The site on this polyketide cyclase poses a mixed chemical problem: a strand offers backbone hydrogen bonds, while the side chains on and around it form nonpolar patches bordered by charges. A binder has to fit both kinds of surface at once. Every structure and binding outcome described here comes from computation, with nothing measured.

Target sequence: MAVLTVSTVVEAPAERVWELVGDFHALGDWHPHLPPSRLGNGLAGNAIGSVRVFELPDGVVLHETLLAYDDEARSYTYSFPDGTFHFDGYRATLRVTPVTELAASFVEWSVRYDIEAEHRKDSTERVHGVFTTGLAGLRERFAS

Starting minibinder, 66 residues: MLDLLIFYDDDDDDGPQWRPYIINDPNDPDNNGPEEIKKEDGSPFTDEDIEEIKKEFIKLYLKLKK

At the start, the binder's first strand pairs with target Val3, Thr5 and Ser7. Its helix lays Phe57, Ile58, Tyr61 and Leu62 across target Val9, Val99, Leu102 and Phe106, while binder Lys54 and Lys65 form salt bridges with target Glu108 and Glu11, respectively. All mutations are in the binder, and each step is made on, and compared with, the best design so far.

## Step 1: positions 9 and 61

p.Asp9Ile + p.Tyr61Asn leaves predicted binding about the same and is not kept. Binder Ile9 retains the backbone pairing with target Val3 and adds packing against it. Binder Asn61 still touches target Val9, but trades the tyrosine's packing and hydrogen bond with target Glu11 for a hydrogen bond to target Arg139. The two changes may offset each other.

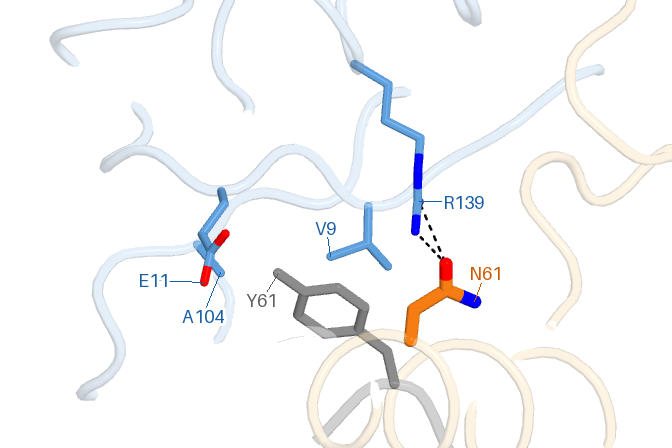
p.Tyr61Asn, with the old side chain in gray, the new one in orange, and target Val9, Glu11, Ala104 and Arg139 in blue. Throughout, dashed lines are the polar contacts of just the one model drawn; the description keeps to bonds found in a majority of the models.

## Step 2: positions 11 and 57

p.Asp11Glu + p.Phe57Met brings a large predicted loss and is dropped. Beforehand, binder Asp11 hydrogen-bonds to target Met1, and binder Phe57 rests on target Thr8, Val9 and Phe106. The variant cannot be placed reliably on the target, so there are no new contacts to explain the loss.

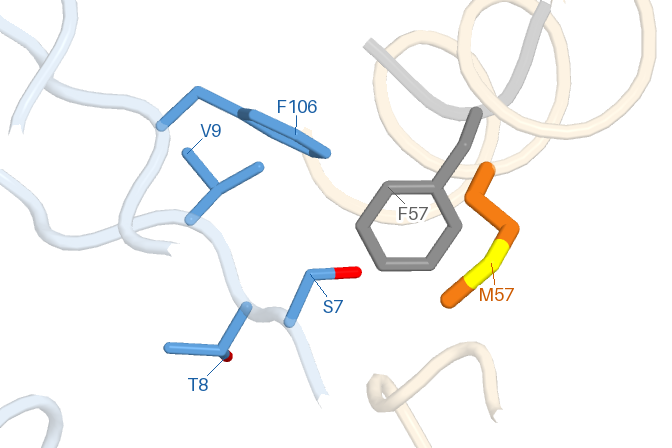
p.Phe57Met beside target Ser7, Thr8, Val9 and Phe106.

## Step 3: positions 8 and 9

With p.Tyr8Phe + p.Asp9Tyr, the design is predicted to bind better, and both mutations carry forward. Binder Phe8 lies against target Ala2, Leu4 and Thr124, just as the tyrosine does. Binder Tyr9 keeps the backbone pairing and adds packing against target Met1 and Val3. Covering those nonpolar side chains plausibly helps, although neither mutation is tested alone.

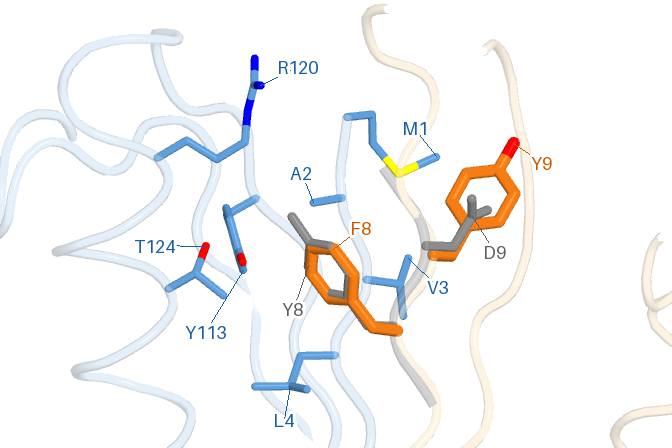
p.Tyr8Phe + p.Asp9Tyr among target residues including Met1, Ala2, Val3, Leu4 and Thr124.

## Step 4: positions 8 and 57

The p.Phe8Asn + p.Phe57Asp variant is predicted to bind far worse and is discarded. No dependable complex emerges. It removes the rings that cover target Leu4 from the strand and target Val9 and Phe106 from the helix. A small amide and a carboxylate are probably poor substitutes, since both are costly to take out of water.

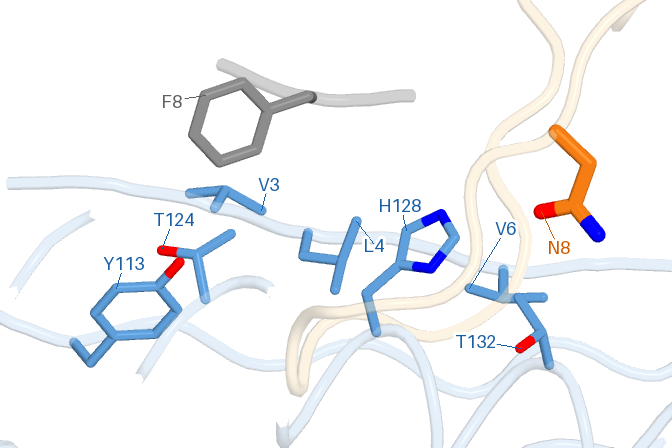
p.Phe8Asn laid onto the earlier design's pose, near target residues including Leu4, Thr124 and His128.

## Step 5: position 26

p.Pro26Val gives a predicted gain and joins the best design so far. The loop proline has no lasting contact with the target, whereas valine sits against target Ala136, a natural partner for a small nonpolar side chain. Neighbouring binder Asn27 gains a hydrogen bond to target Glu140, suggesting that removing proline also lets the loop settle differently. Packing against target Thr8 and a hydrogen bond to target His128 are lost.

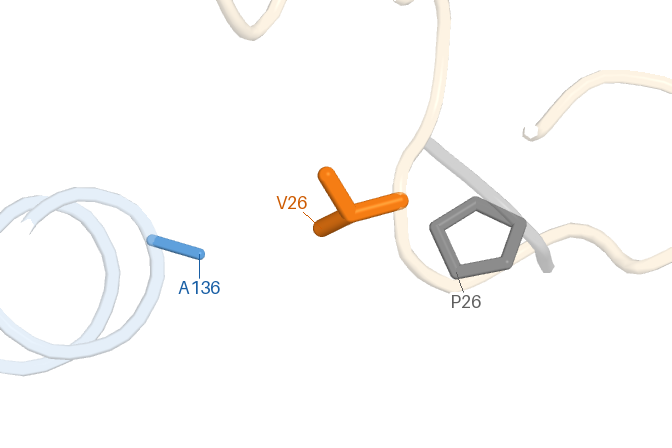
p.Pro26Val next to target Ala136.

## Step 6: positions 2 and 7

p.Leu2Pro + p.Phe7Lys causes a large predicted loss and is rejected, with no reliable binding geometry. In the parent, binder Leu2 only grazes target Arg139, while binder Phe7 both pairs with and lies against target Thr5. Lysine may replace that ring poorly, and proline may strain the start of the strand, but their effects are not separated.

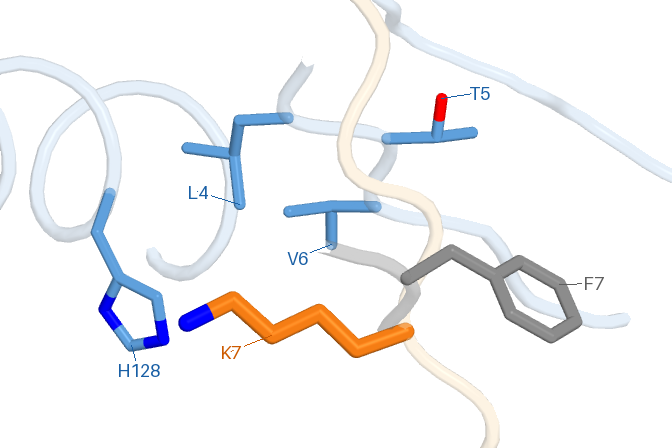
p.Phe7Lys overlaid on the earlier design's pose, with target Leu4, Thr5, Val6 and His128.

## Step 7: positions 2 and 32

For p.Leu2Pro + p.Asn32Tyr, the result is a predicted loss, and neither is retained. Binder Pro2 gives up the faint contact with target Arg139, and binder Tyr32 merely brushes target Thr132 from a previously unengaged position. Binder Asp11 also stops packing against target Met1. These small shifts do not clearly explain the outcome.

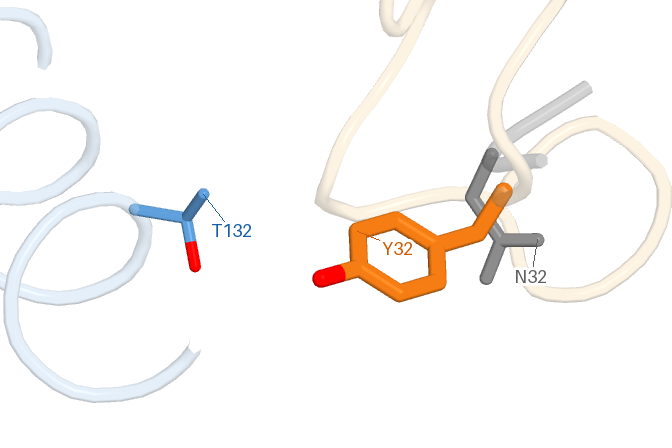
p.Asn32Tyr near target Thr132.

## Step 8: positions 20 and 25

p.Pro20Val + p.Asp25Asn makes no appreciable difference to predicted binding, so the best design so far stands. Neither binder position holds a steady contact with the target before or after, which fits the neutral result.

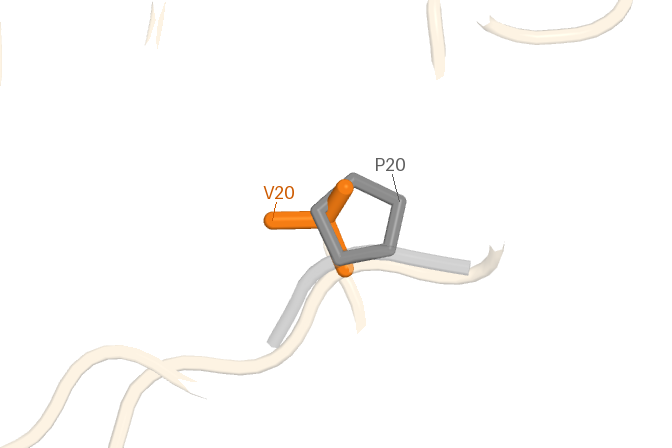
p.Pro20Val, with no target residue close enough to draw.

## Step 9: positions 9 and 34

p.Tyr9Met + p.Pro34Met yields a predicted gain, and both are kept. Binder Met9 preserves the tyrosine's packing against target Met1 and Val3, along with the backbone pairing. Binder position 34 has no stable contact here with either side chain. Elsewhere, binder Tyr21 regains a hydrogen bond to target His128, while binder Asn27 loses its bond to target Glu140. Flexible methionine may fit the strand's end more easily, but the contacts leave the cause open.

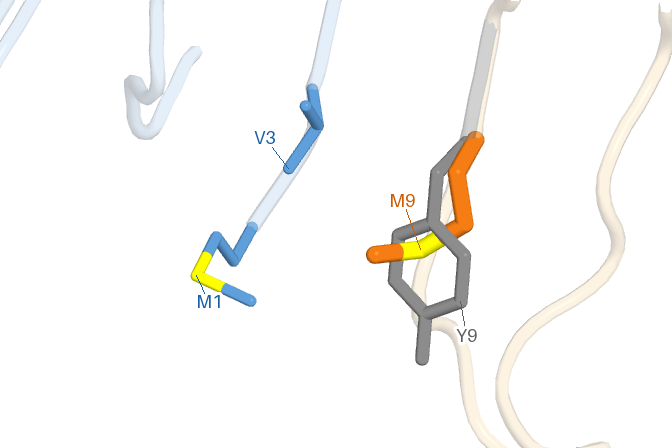
p.Tyr9Met alongside target Met1 and Val3.

## Step 10: positions 47 and 62

The design carrying p.Asp47Glu + p.Leu62Phe is predicted to bind better and becomes the best design so far. Binder position 47 stays out of steady contact. At binder position 62, leucine reaches target Leu102, whereas phenylalanine spans target Val9, Leu102 and Ala104. Fuller coverage of this nonpolar patch is the likeliest explanation, though the mutations come together and distant contacts shift too: binder Phe8 moves from target Ala2 to His128, and binder Asn27 recovers its bond to target Glu140.

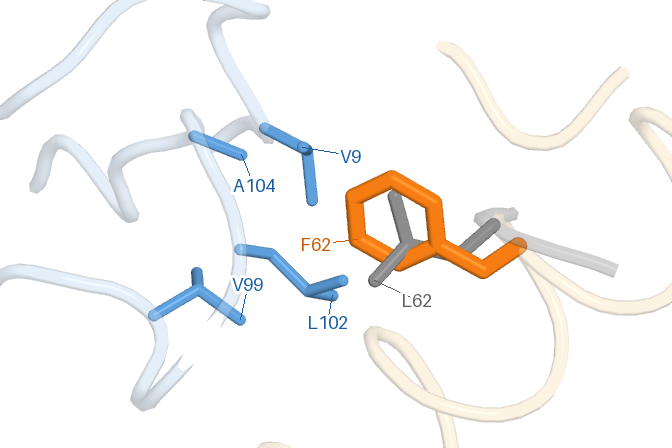
p.Leu62Phe with target Val9, Val99, Leu102 and Ala104.

## Step 11: positions 9 and 61

p.Met9Lys + p.Tyr61Ile produces a large predicted loss and is set aside. Binder Lys9 holds the backbone pairing but loses methionine's packing against target Met1 and Val3. Binder Ile61 stays on target Val9 but, being shorter and lacking a hydroxyl, neither touches nor hydrogen-bonds to target Glu11. Either change could contribute.

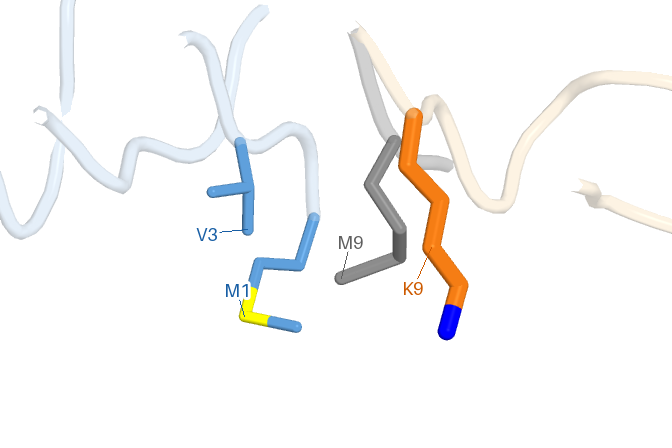
p.Met9Lys beside target Met1 and Val3.

## Step 12: position 57

With p.Phe57Met alone, the design is predicted to bind worse, so phenylalanine stays. Its ring contacts both target Val9 and Phe106, while methionine keeps only the valine. This suggests that contact between the aromatic rings matters, and that nonpolar character alone is not enough here.

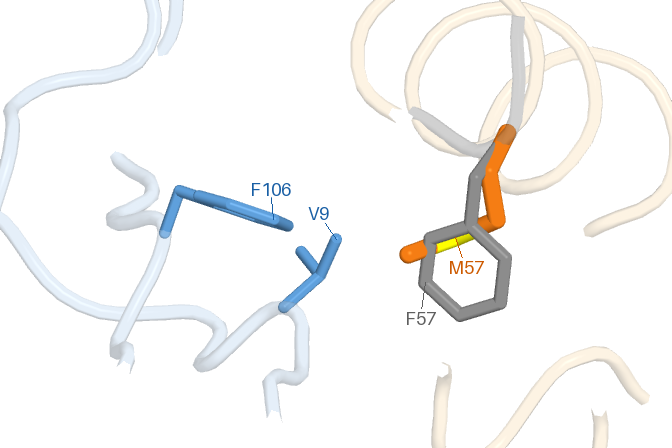
p.Phe57Met next to target Val9 and Phe106.

## Step 13: position 9

p.Met9Asp, a return to the starting residue, gives a large predicted loss and is not adopted. The backbone pairing survives, but side-chain packing against target Met1 and Val3 disappears, and binder Phe8 and Met34 lose contact with target His128. Salt bridges from binder Asp10 and Asp12 to target Arg120 appear without making up the difference. This single mutation shows that position 9 matters in the model, probably because aspartate is short, charged and poorly suited to strands.

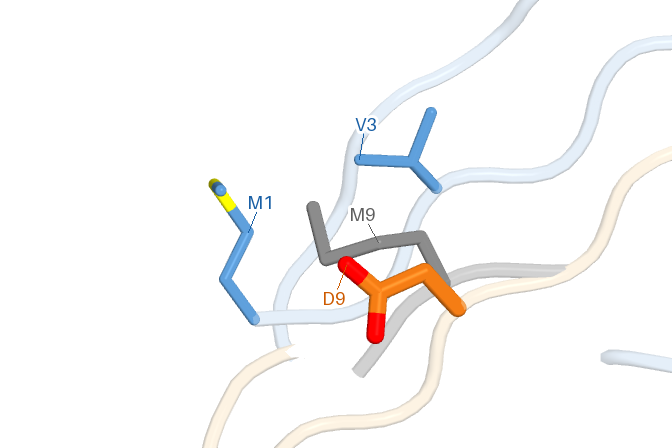
p.Met9Asp near target Met1 and Val3.

## Step 14: positions 27 and 61

The p.Asn27Asp + p.Tyr61Glu variant is predicted to bind far worse and goes no further. Binder Asp27 loses the hydrogen bond to target Glu140, which an amide can donate and a carboxylate cannot. Binder Glu61 remains on target Val9 but leaves target Glu11 for a salt bridge with target Arg139. Both mutations put negative charge near a target glutamate, so repulsion is a reasonable inference. Binder Asp3 also loses its own salt bridge to that arginine.

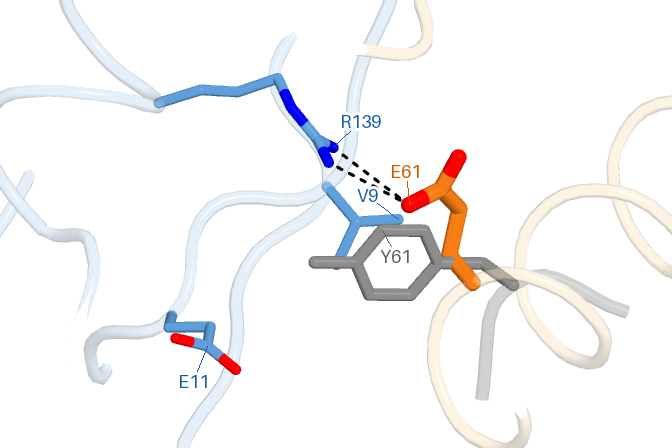
p.Tyr61Glu with target Val9, Glu11 and Arg139.

## Step 15: positions 7 and 62

p.Phe7Ser + p.Phe62Gln leads to a large predicted loss, and both phenylalanines stay. The variant's position on the target is uncertain. Polar side chains replace one ring lying on target Thr5 and another covering target Val9, Leu102 and Ala104, so lost packing is a likely cause, with each site's share unknown.

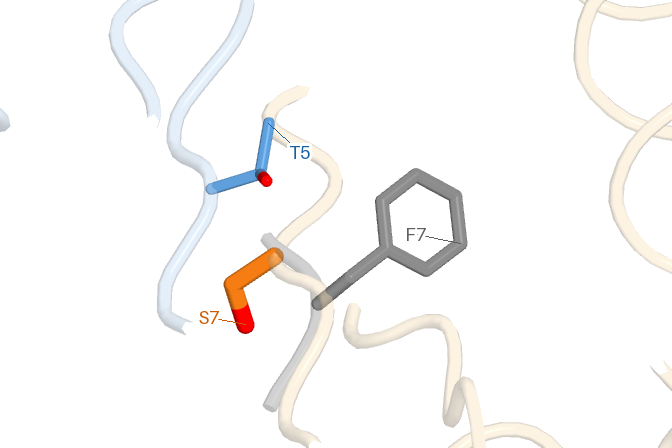
p.Phe7Ser placed on the earlier design's pose, beside target Thr5.

## Step 16: positions 11 and 61

With p.Asp11Met + p.Tyr61Ile, predicted binding is far worse, and the pair is dropped. Binder Met11 keeps the backbone hydrogen bond to target Met1 and adds packing there. Binder Ile61 again retains target Val9 while losing target Glu11, and the bond from binder Asn27 to target Glu140 goes too. The resemblance to step 11 casts suspicion on isoleucine, though neither step isolates it.

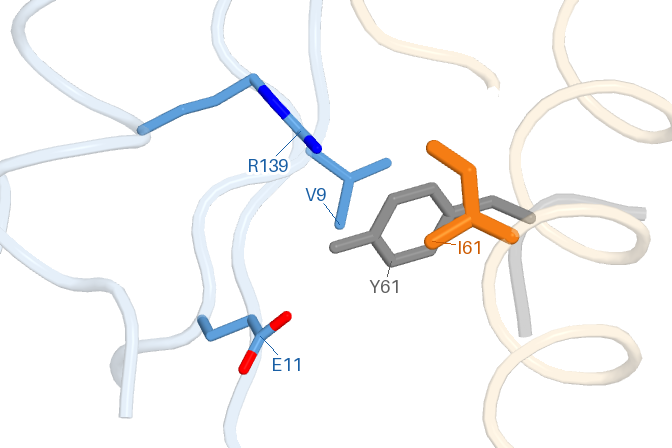
p.Tyr61Ile near target Val9, Glu11 and Arg139.

## Step 17: position 65

p.Lys65Arg is predicted to be roughly neutral, and lysine is retained. Both side chains lie against target Glu11 and form a salt bridge with it, so either long, positively charged residue appears to serve.

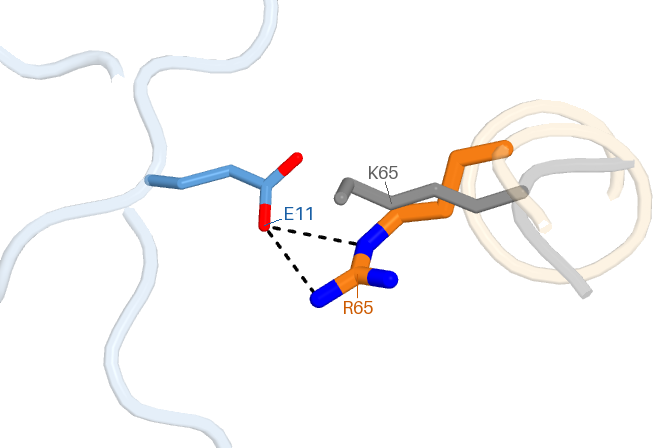
p.Lys65Arg alongside target Glu11.

## Step 18: positions 6 and 9

p.Ile6Ala + p.Met9Asp results in a large predicted loss and is not carried forward. Binder Ala6 still touches target Val6 despite its smaller size. Binder Asp9 again keeps only the backbone pairing, without packing against target Met1 and Val3. Since aspartate alone gives a large predicted loss in step 13, the effect of alanine cannot be judged.

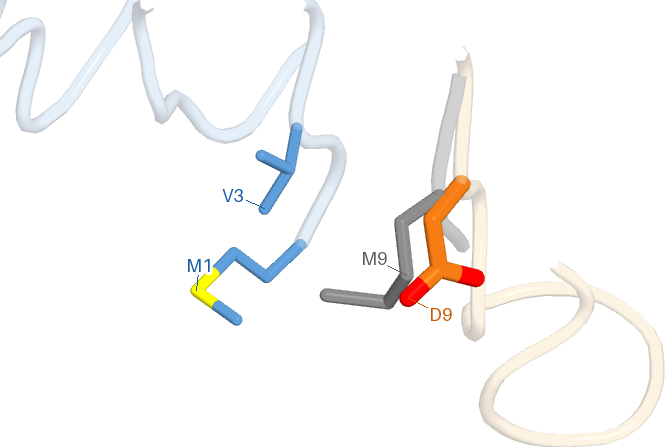
p.Met9Asp with target Met1 and Val3.

## The resulting design

The best design overall comes from step 10 and is predicted to bind far better than the start, with a confidently modelled interface. It carries p.Tyr8Phe + p.Asp9Met + p.Pro26Val + p.Pro34Met + p.Asp47Glu + p.Leu62Phe.

Final sequence: MLDLLIFFMDDDDDGPQWRPYIINDVNDPDNNGMEEIKKEDGSPFTEEDIEEIKKEFIKLYFKLKK

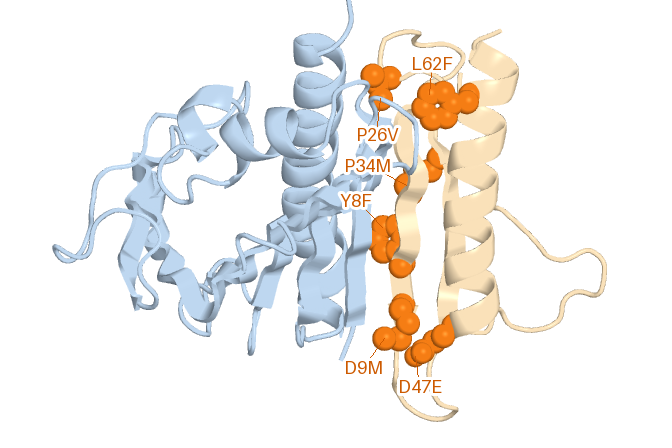
The whole final complex, with the target in pale blue, the binder in pale orange, and side chains that differ from the start as orange spheres.

## What this target wants from a binder

The predictions favor a strand that pairs with the target through binder positions 5, 7 and 9 and also covers the adjacent side chains. Binder position 9 is the clearest case, calling for a sizeable nonpolar residue such as methionine over target Met1 and Val3. Aromatic rings at binder positions 7 and 8 also appear useful, although that evidence comes from paired mutations.

On the binder's helix, the predictions favor Phe57 against target Phe106 and, less directly, Phe62 across target Val9, Leu102 and Ala104. Target Glu11 is well matched by binder Tyr61 together with lysine or arginine at binder position 65. In the binder's loop, Val26 is preferred to proline beside target Ala136, and binder Asn27 offers a hydrogen-bond donor to target Glu140.

The predictions argue against charge at binder position 9, polar replacements for the interface phenylalanines, and acids facing target Glu11 or Glu140. Where variants give up packing, added salt bridges do not rescue predicted binding.